Substitutions in a nanobody against a Verrucomicrobiota histidine kinase

The starting design is a 122-residue nanobody (VHH) modelled on a histidine kinase sequence, possibly a single domain, from a Verrucomicrobiota bacterium. All structures and effects on binding described here come from structure prediction, with no laboratory measurement behind them.

Target: MQKKVLIVEDNPELSELLRLNFEEAGFSTGTASNGRDALTQARAFSPDLVLLDLMLPELDGFAVCEILRGDPAMAGVRIVMLTGVSGQLTRYAGLESGADDYVTKPINPELLVAKVRKLLCRSPEGERFISSK

Starting design: QVQLVESGGGSVQAGGSLRLSCAASGSTFSFNTMGWYRQAPGKQRELVAAIRINGAALYADFVKGRFTISRDNAKNTVYLQMNSLKPEDTAVYYCKAIYIPRGGGGEYYEYWGQGTQVTVSS

Predicted starting complex, target first:
């Protein structure tokens, strides 16, 4: 069954780059450019994984992650945060929000695809906090 | 009823500092995130900074280390310390708070302040 990835990113160039790379890798993709649309699309698209930019217009990425985690219909969804260069505090915040991992910008699409494949081969109850470093 | 009241705005010369405060009243609960947005005339409202109840914060790229967000959970208050202010920081600054009820099935509530003007003259 083809895995589904929702890309939540307000930068249209990065969103399109990710979409193309994930579709070429065999994923079905959806997109959202703000936090409210992300919530709507997550429920309509029913993704296996959400790539979630923390810096979103309207509704911040921490809030989006927590809202999704509070929705029982989204219990199995994996969440990977996309973040700017930041220290341990942002990583800690991702773990506290229930995100499965995070990736610092600038993004290497091939490495991100590989990370997503690895996460989607695991049970949601497995490793919840994975350091990329 | 939940109300967010901003204070601390005003006029300052470039290079100056201001500290914004936003106190929430009418709430019997803590907010999952609190933050600051800004809107200059003719521009879209943009996120400046947000902070979780555990103190983890995020900042827009344009902040470049000049602003610091903090919160006092006991007072339901969020602060924005703005240093090295530039004329392009001139905007109305809005406080925002988000409540996500436990067991709410993905429900959430947004609350906005009325805004406080920040003006930075060159």
């Amino acid at each position: 069954m083809q895995k589904k990835v929702l890309i939540v990113e307000d930068n249209p160039e990065l969103s399109e780059l990710l979409r193309l790379n994930f579709e070429e890798a065999g994923f079905s993709t959806g997109t959202a450019s703000n936090g409210r649309d992300a919530l709507t699309q997550a429920r309509a698209f029913s993704p296996d994984l959400v790539l979630l930019d923390l810096m979103l217009p309207e509704l911040d990425g921490f809030a989006v992650c927590e809202i999704l985690r509070g929705d029982p219909a989204m219990a199995g969804v994996r969440i990977v945060m996309l973040t700017g260069v930041s220290g341990q505090l942002t990583r800690y915040a991702g773990l506290e929000s229930g995100a499965d991992d995070y990736v610092t910008k600038p993004i290497n699409p091939e490495l991100l695809v590989a990370k997503v494949r690895k996460l989607l081969c695991r049970s949601p109850e497995g490793e919840r906090f994975i350091s990329s470093k | 009823q939940v109300q967010l009241v901003e204070s601390g705005g005003g006029s300052v010369q470039a290079g100056g500092s201001l500290r914004l405060s936003c106190a929430a009243s009418g709430s019997t609960f803590s907010f999952n995130t609190m933050g600051w947005y800004r809107q200059a005339p003719g521009k879209q409202r943009e996120l400046v900074a947000a902070i979780r109840i555990n103190g983890a914060a995020l900042y827009a790229d344009f902040v470049k280390g000049r602003f610091t967000i903090s919160r006092d959970n006991a007072k339901n208050t969020v602060y924005l310390q703005m240093n090295s202010l530039k004329p392009e920081d001139t905007a109305v600054y809005y406080c925002k708070a988000i409540y996500i009820p436990r067991g709410g099935g993905g429900e959430y509530y947004e609350y906005w302040g009325q805004g406080t003007q920040v003006t930075v003259s060159s």

Numbering is sequential along each chain and follows no antibody scheme. The nanobody lies across a target loop running from Leu54 to Asp60 and the helices around it. In CDR1, Thr33 hydrogen-bonds to target Asp60. CDR2 covers target Phe62, with Arg52 forming a salt bridge to target Glu66. CDR3 lays Ile98, Ile100 and Tyr108 along a hydrophobic patch that includes target Leu39, Leu59, Ala63 and Ile67, while its Glu110 pairs with target Arg36. Framework residues Tyr37 and Leu47 also touch the target loop. Each design is built from, and compared with, the best one so far, called the parent.

Design 1. Changing Gly105 to Pro and Gly106 to Val, both in CDR3, is predicted to be deleterious. Gly106 uses its backbone to hydrogen-bond to target Arg43 and Gly70, whereas valine only rests against target Asp71. Proline makes no steady contact where Gly105 brushed the surface. Both substitutions restrict a flexible loop, which may cost more than a new hydrogen bond from Tyr108 to target Arg36 repays. The parent stays.

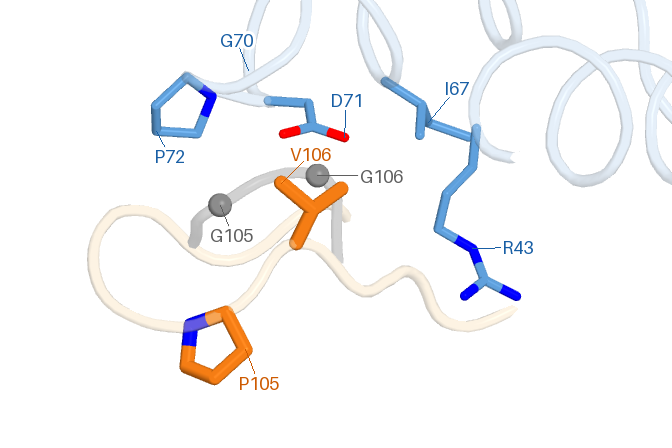
Gly105 to Pro and Gly106 to Val near target Arg43, Gly70 and Asp71, with old side chains gray, new ones orange and target residues blue. Each close-up shows one of several predicted models, with close polar atoms joined by dashes; the text counts only contacts that most of the models share.

Design 2. Tyr108 to Asp, in CDR3, gives a far poorer predicted binder and is dropped. The tyrosine ring covers target Leu39, Leu59 and Ile67; with aspartate, the model cannot place the nanobody reliably. A short, charged side chain is probably a poor partner for these hydrophobic residues, even with target Arg36 nearby.

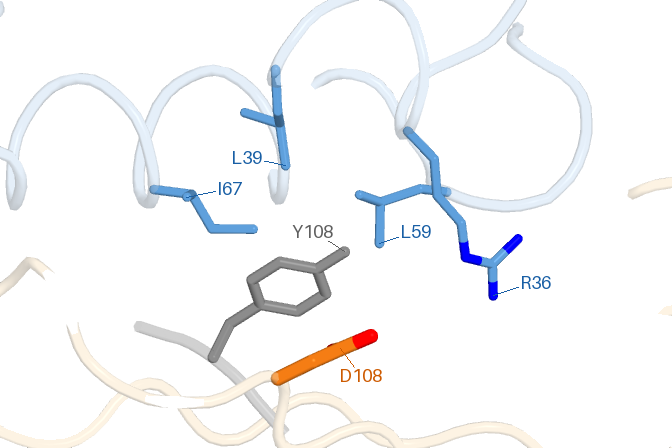
Tyr108 to Asp, overlaid on the parent's pose, with target Arg36, Leu39, Leu59 and Ile67.

Design 3. Tyr59 to Val in CDR2, together with Ile100 to Thr in CDR3, is predicted to be strongly deleterious. Ile100 lies against target Glu66 and Ile67, but the smaller, more polar threonine keeps only Ile67. Valine loses the faint touch of Tyr59 on target Met55. The nanobody shifts, and Tyr37 lets go of target Glu58. Reduced packing at position 100 is a plausible cause, though the substitutions are not separated. Neither is kept.

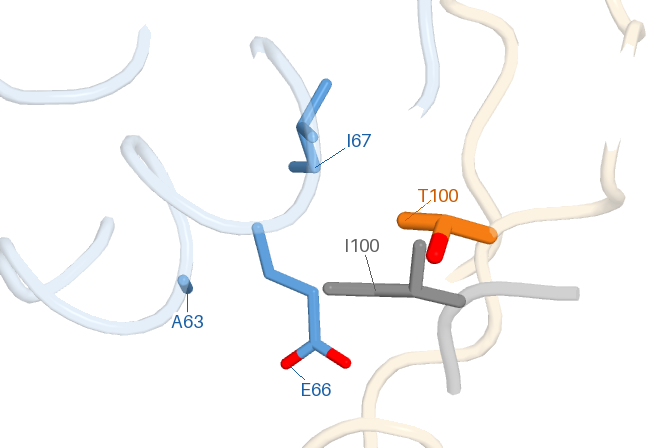
Ile100 to Thr beside target Ala63, Glu66 and Ile67.

Design 4. With Ala50 to Ser and Arg52 to Trp, both in CDR2, the predicted effect is neutral. Serine hydrogen-bonds to target Asp60, which alanine only packs against. Tryptophan still covers target Phe62, Glu96 and Ser97, and replaces the salt bridge to Glu66 with a hydrogen bond. Smaller gains and losses occur elsewhere. Position 52 apparently need not be charged, but the parent is retained.

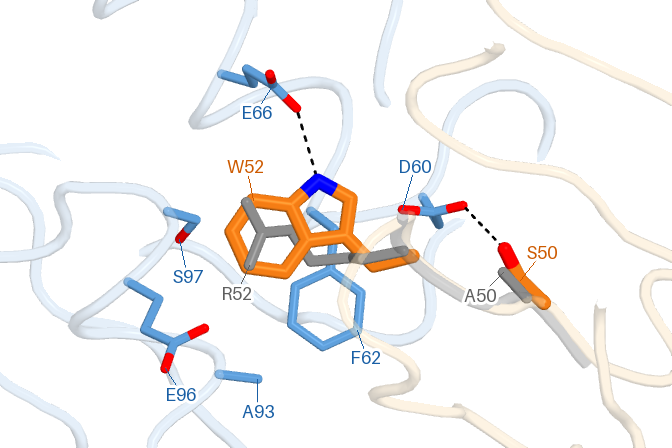
Ala50 to Ser and Arg52 to Trp with target Asp60, Phe62, Glu66, Glu96 and Ser97.

Design 5. Thr33 to Met, in CDR1, is predicted to be highly deleterious. The threonine hydroxyl hydrogen-bonds to target Asp60. Methionine is longer and has no hydroxyl, and no dependable pose emerges. The lost bond, crowding or both could be responsible, and Thr33 stays.

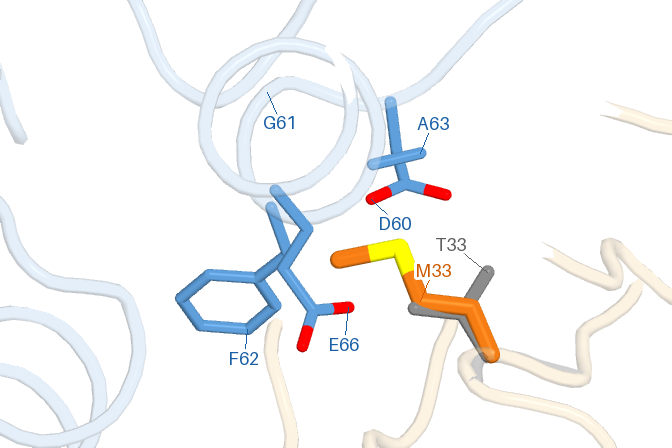
Thr33 to Met, overlaid on the parent's pose, near target Asp60, Phe62 and Ala63.

Design 6. Combining Thr33 to Ile in CDR1 with Ala57 to Gly in CDR2 yields a much poorer predicted binder, which is discarded. Its placement is uncertain. Isoleucine keeps threonine's branched shape but cannot hydrogen-bond to target Asp60, and Ala57 only grazes target Phe62, Leu89 and Thr90 in the parent. Read with design 5, this suggests that the hydroxyl matters, although the glycine may contribute.

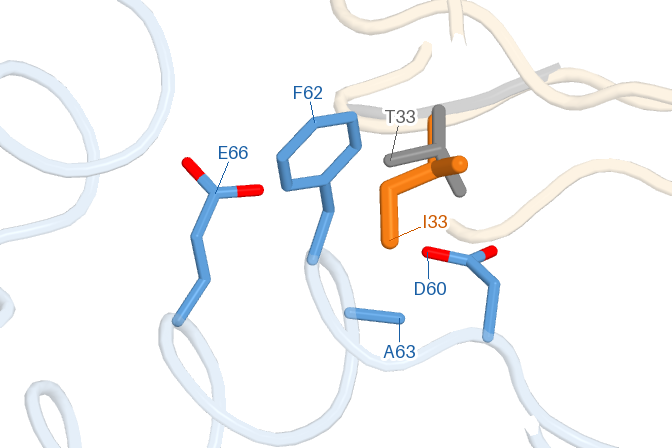
Thr33 to Ile, overlaid on the parent's pose, near target Asp60, Phe62 and Ala63.

Design 7. Lys96 to His and Tyr108 to Leu, both in CDR3, are together predicted to be strongly deleterious. Lys96 hydrogen-bonds to the backbone of target Glu58 but sits near the like charge of target Arg36. Histidine should ease that repulsion, yet the model finds no convincing complex. Leucine, though hydrophobic, may be unable to span target Leu39, Leu59 and Ile67 as the ring does. The parent is unchanged.

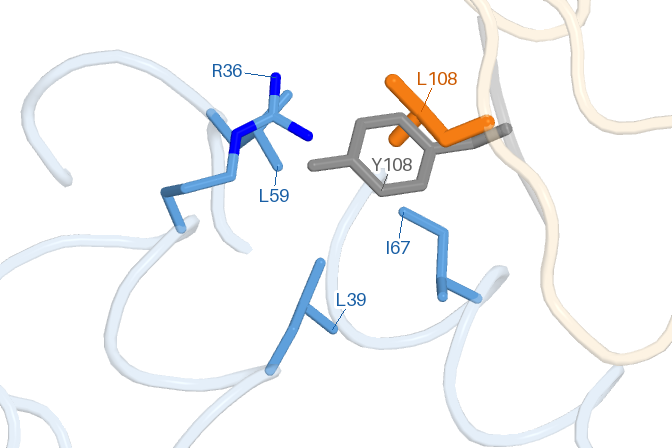
Tyr108 to Leu with target Arg36, Leu39, Leu59 and Ile67.

Design 8. Leu58 to Ile in CDR2, paired with Gly106 to Ala in CDR3, makes a poorer predicted binder. Isoleucine preserves the packing on target Leu54, Met55 and Phe62 and adds Thr90. Alanine touches target Asp71 but lacks glycine's backbone bonds to target Arg43 and Gly70. That loss echoes design 1, though the altered branching at position 58 could also matter. Both are set aside.

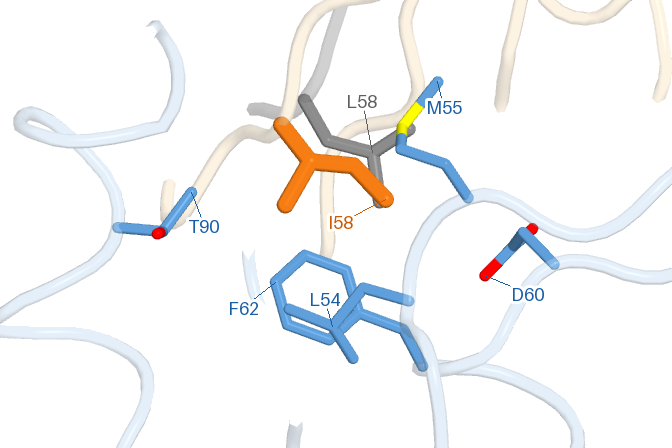
Leu58 to Ile among target Leu54, Met55, Phe62 and Thr90.

Design 9. Replacing both Ala50 in CDR2 and Gly106 in CDR3 with Arg is predicted to be severely deleterious, and the pair is dropped. No trustworthy pose remains. Ala50 sits directly against target Asp60, where arginine may not fit despite its complementary charge. At position 106, arginine would bring positive charge close to target Arg43. Either could explain the result.

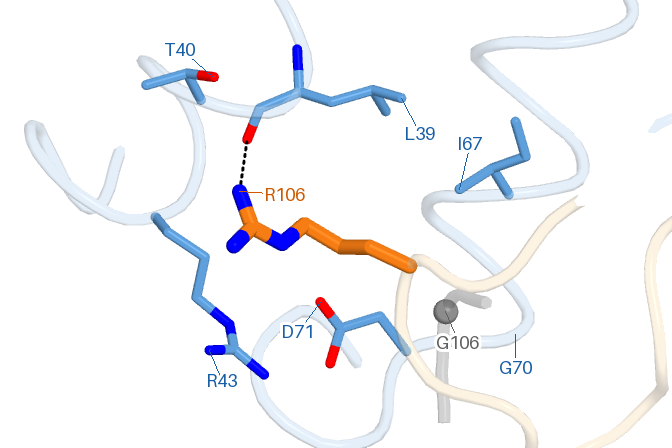
Gly106 to Arg near target Leu39, Arg43, Ile67, Gly70 and Asp71.

Design 10. Ile98 to Val, in CDR3, is predicted to be beneficial, and this design becomes the parent. Valine packs against target Leu59 and Ala63 just as isoleucine does, so the contacts do not explain the gain. Being one carbon smaller may let it sit more comfortably.

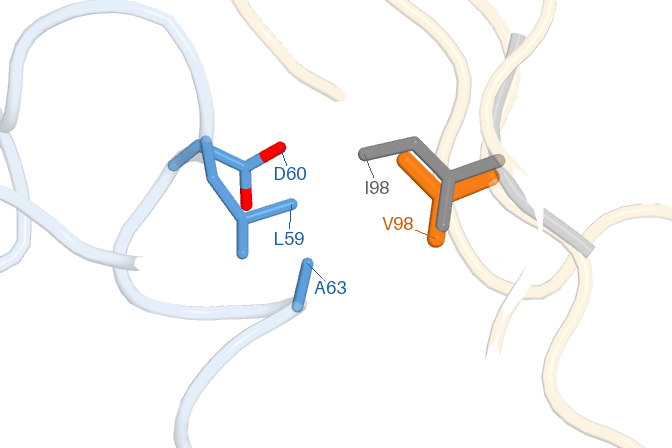
Ile98 to Val beside target Leu59, Asp60 and Ala63.

Design 11. The CDR3 pair Lys96 to His and Gly106 to Leu produces a poorer predicted binder. Leucine trades the backbone bond to target Gly70 for broad packing on target Leu39, Arg43, Ile67, Leu68, Asp71 and Met74. Histidine hardly reaches the target and loses the bond to its Glu58 backbone. Meanwhile Thr33 loses its bond to target Asp60, and Val98 leaves target Leu59. Added packing at the edge may therefore come at the expense of the centre. Neither substitution is adopted.

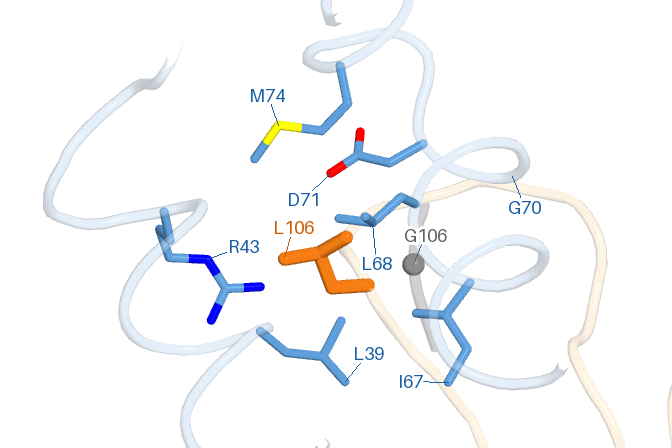
Gly106 to Leu among target Leu39, Arg43, Ile67, Leu68, Asp71 and Met74.

Design 12. Ala50 to Tyr in CDR2, with Tyr108 to Ile in CDR3, is predicted to be very deleterious. The model cannot settle on a placement. As in design 9, a bulky residue replaces the alanine against target Asp60, and as in design 7, an aliphatic one replaces the ring over target Leu39, Leu59 and Ile67. Both are plausible causes, and the parent stands.

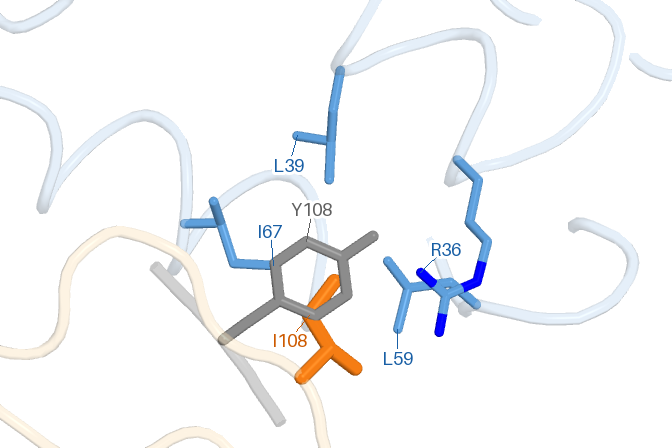
Tyr108 to Ile with target Arg36, Leu39, Leu59 and Ile67.

Design 13. Gly105 to Ser and Tyr108 to Trp, both in CDR3, are predicted to be neutral as a pair. Serine, like glycine, only skims the target near Asp71 and Pro72. Tryptophan keeps target Leu39 and Ile67, although both it and Val98 lose contact with target Leu59. Set against aspartate, leucine and isoleucine, this suggests that position 108 favors an aromatic ring. The parent remains.

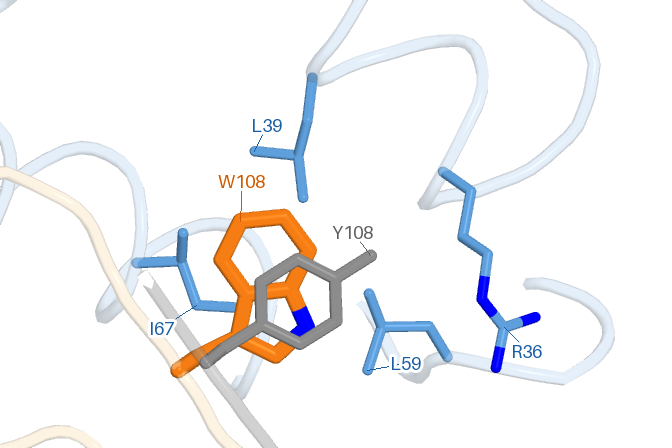
Tyr108 to Trp with target Arg36, Leu39, Leu59 and Ile67.

Design 14. Arg52 to His and Leu58 to Ser, both in CDR2, give a better predicted binder and are carried forward. Histidine stays on target Phe62 and hydrogen-bonds to Glu66, giving up arginine's salt bridge and its contacts with target Glu96 and Ser97. Serine retains leucine's partners, target Leu54, Met55 and Phe62. Binder Asn32, Leu47 and Ala50 gain packing on target Glu66, Asp60 and Phe62 respectively, while Tyr37 loses its packing on target Glu58. The smaller side chains may let this face sit closer, but neither can be credited alone.

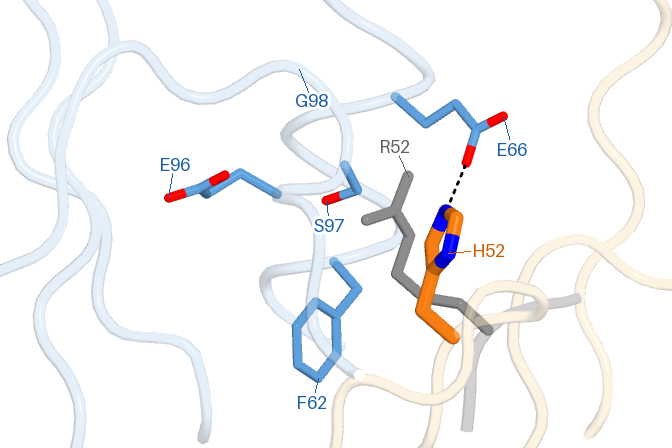
Arg52 to His near target Phe62, Glu66, Glu96 and Ser97.

Design 15. Changing Asn54 to Tyr and Tyr59 to Leu, both in CDR2, is predicted to be strongly deleterious, so neither is kept. The pose becomes unreliable. In the parent, Asn54 only brushes the target from Ala93 to Ser97, and Tyr59 only brushes target Met55 and Gln88. Such light contacts do not account for the drop; crowding at position 54 or an altered loop shape might.

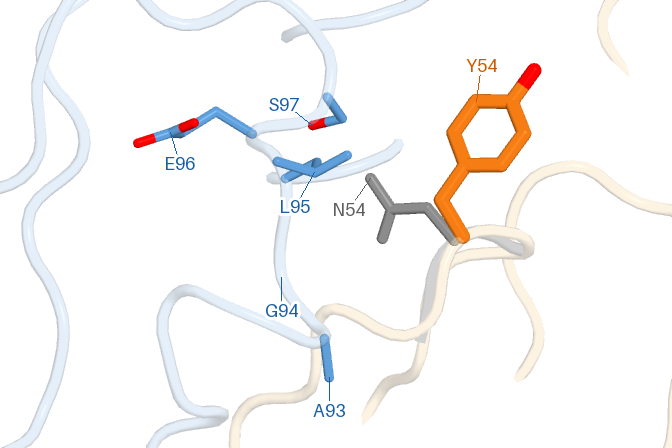
Asn54 to Tyr, overlaid on the parent's pose, beside target Ala93 through Ser97.

Design 16. For Gly106 to Thr, in CDR3, the prediction is neutral, and the parent is kept. Threonine exchanges the backbone bond to target Gly70 for packing on target Ile67 and Asp71. Elsewhere, Asn54 gains a bond to the backbone of target Ala93, and Glu110 leaves target Leu59. This is the only design that changes position 106 alone, and it cautions against blaming the earlier losses simply on removing glycine.

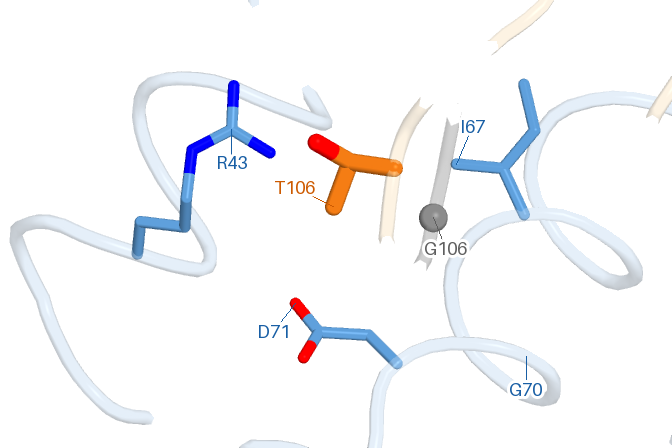
Gly106 to Thr near target Arg43, Ile67, Gly70 and Asp71.

Design 17. Ser58 to Asp in CDR2, combined with Lys96 to His in CDR3, is predicted to be beneficial and gives the new parent. Aspartate keeps serine's packing and adds hydrogen bonds to target Thr83 and the backbone of Gly84, donors well suited to a carboxylate. Histidine removes the like charge near target Arg36, although both it and Tyr37 lose their bonds to the backbone of target Glu58. Asn54 now packs against and hydrogen-bonds to target Ala93. Since His96 also appears in two poorer predicted binders, aspartate is the likelier contributor, but it is not isolated.

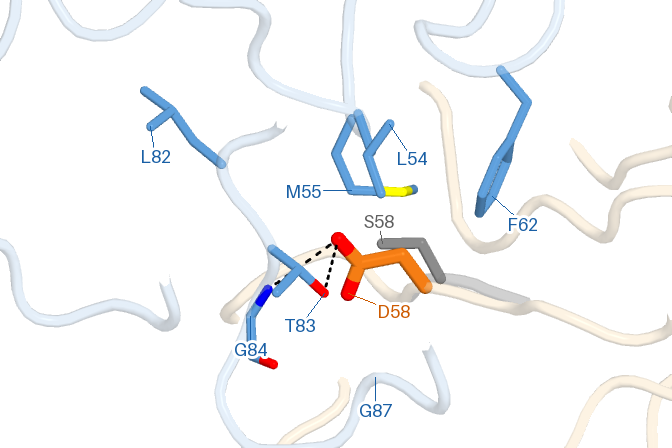
Ser58 to Asp with target Leu54, Met55, Phe62, Thr83 and Gly84.

Design 18. Asp58 to Asn in CDR2, with Val98 to Ile in CDR3, makes a far poorer predicted binder and is not retained. Asparagine still packs on target Leu54, Met55 and Phe62 but loses the bonds to Thr83 and Gly84. Isoleucine touches target Leu59 as well as Ala63, while Ala50 leaves target Phe62 and Glu110 leaves target Leu59. The lost bonds suggest that the carboxylate matters, though reversing the substitution of design 10 probably contributes too.

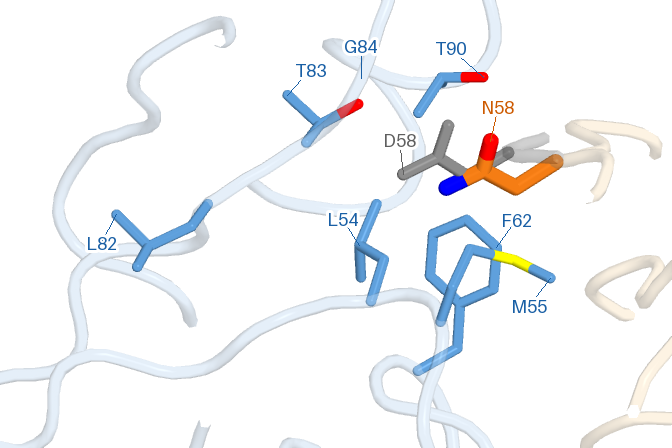
Asp58 to Asn with target Leu54, Met55, Phe62, Thr83 and Gly84.

The best design overall is design 17, a far better predicted binder than the start, with a confidently modelled interface. It carries Arg52 to His, Leu58 to Asp (by way of Ser), Lys96 to His and Ile98 to Val.

Final design: QVQLVESGGGSVQAGGSLRLSCAASGSTFSFNTMGWYRQAPGKQRELVAAIHINGAADYADFVKGRFTISRDNAKNTVYLQMNSLKPEDTAVYYCHAVYIPRGGGGEYYEYWGQGTQVTVSS

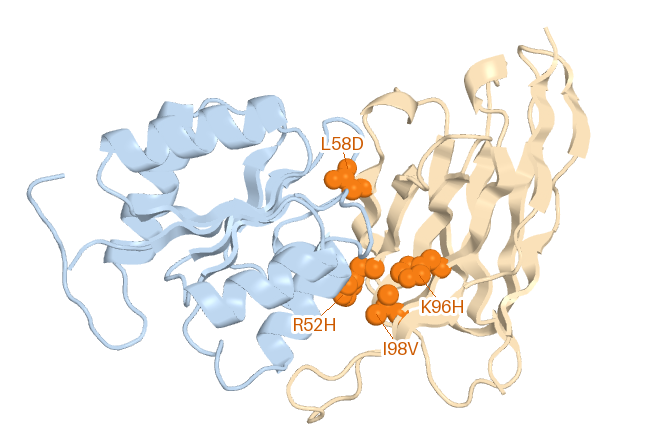
The final complex, with the target pale blue, the nanobody pale orange and side chains that differ from the start as orange spheres.

Against this target, the predictions favor small residues around its Asp60 and Phe62: threonine at binder position 33 to hydrogen-bond to Asp60, and alanine or perhaps serine at 50. Binder position 52 suits a side chain that covers target Phe62 and hydrogen-bonds to Glu66, with histidine in the best design. At binder position 58, aspartate reaches target Thr83 and Gly84 while keeping contact with the neighbouring hydrophobic residues.

Over target Leu39, Leu59, Ala63 and Ile67, the predictions favor CDR3 with valine at 98, isoleucine at 100 and an aromatic ring at 108. Beside target Arg36, the best design keeps the Glu110 salt bridge and has histidine in place of Lys96. Glycines at binder positions 105 and 106 bond to the backbone of target Gly70, although threonine is tolerated at 106.

The clearest things to avoid are methionine at binder position 33 and aspartate at 108. On the weaker evidence of paired substitutions, the predictions also disfavor isoleucine at 33, bulky residues at 50 or 54, asparagine at 58, loss of Tyr59, threonine at 100 and aliphatic side chains at 108.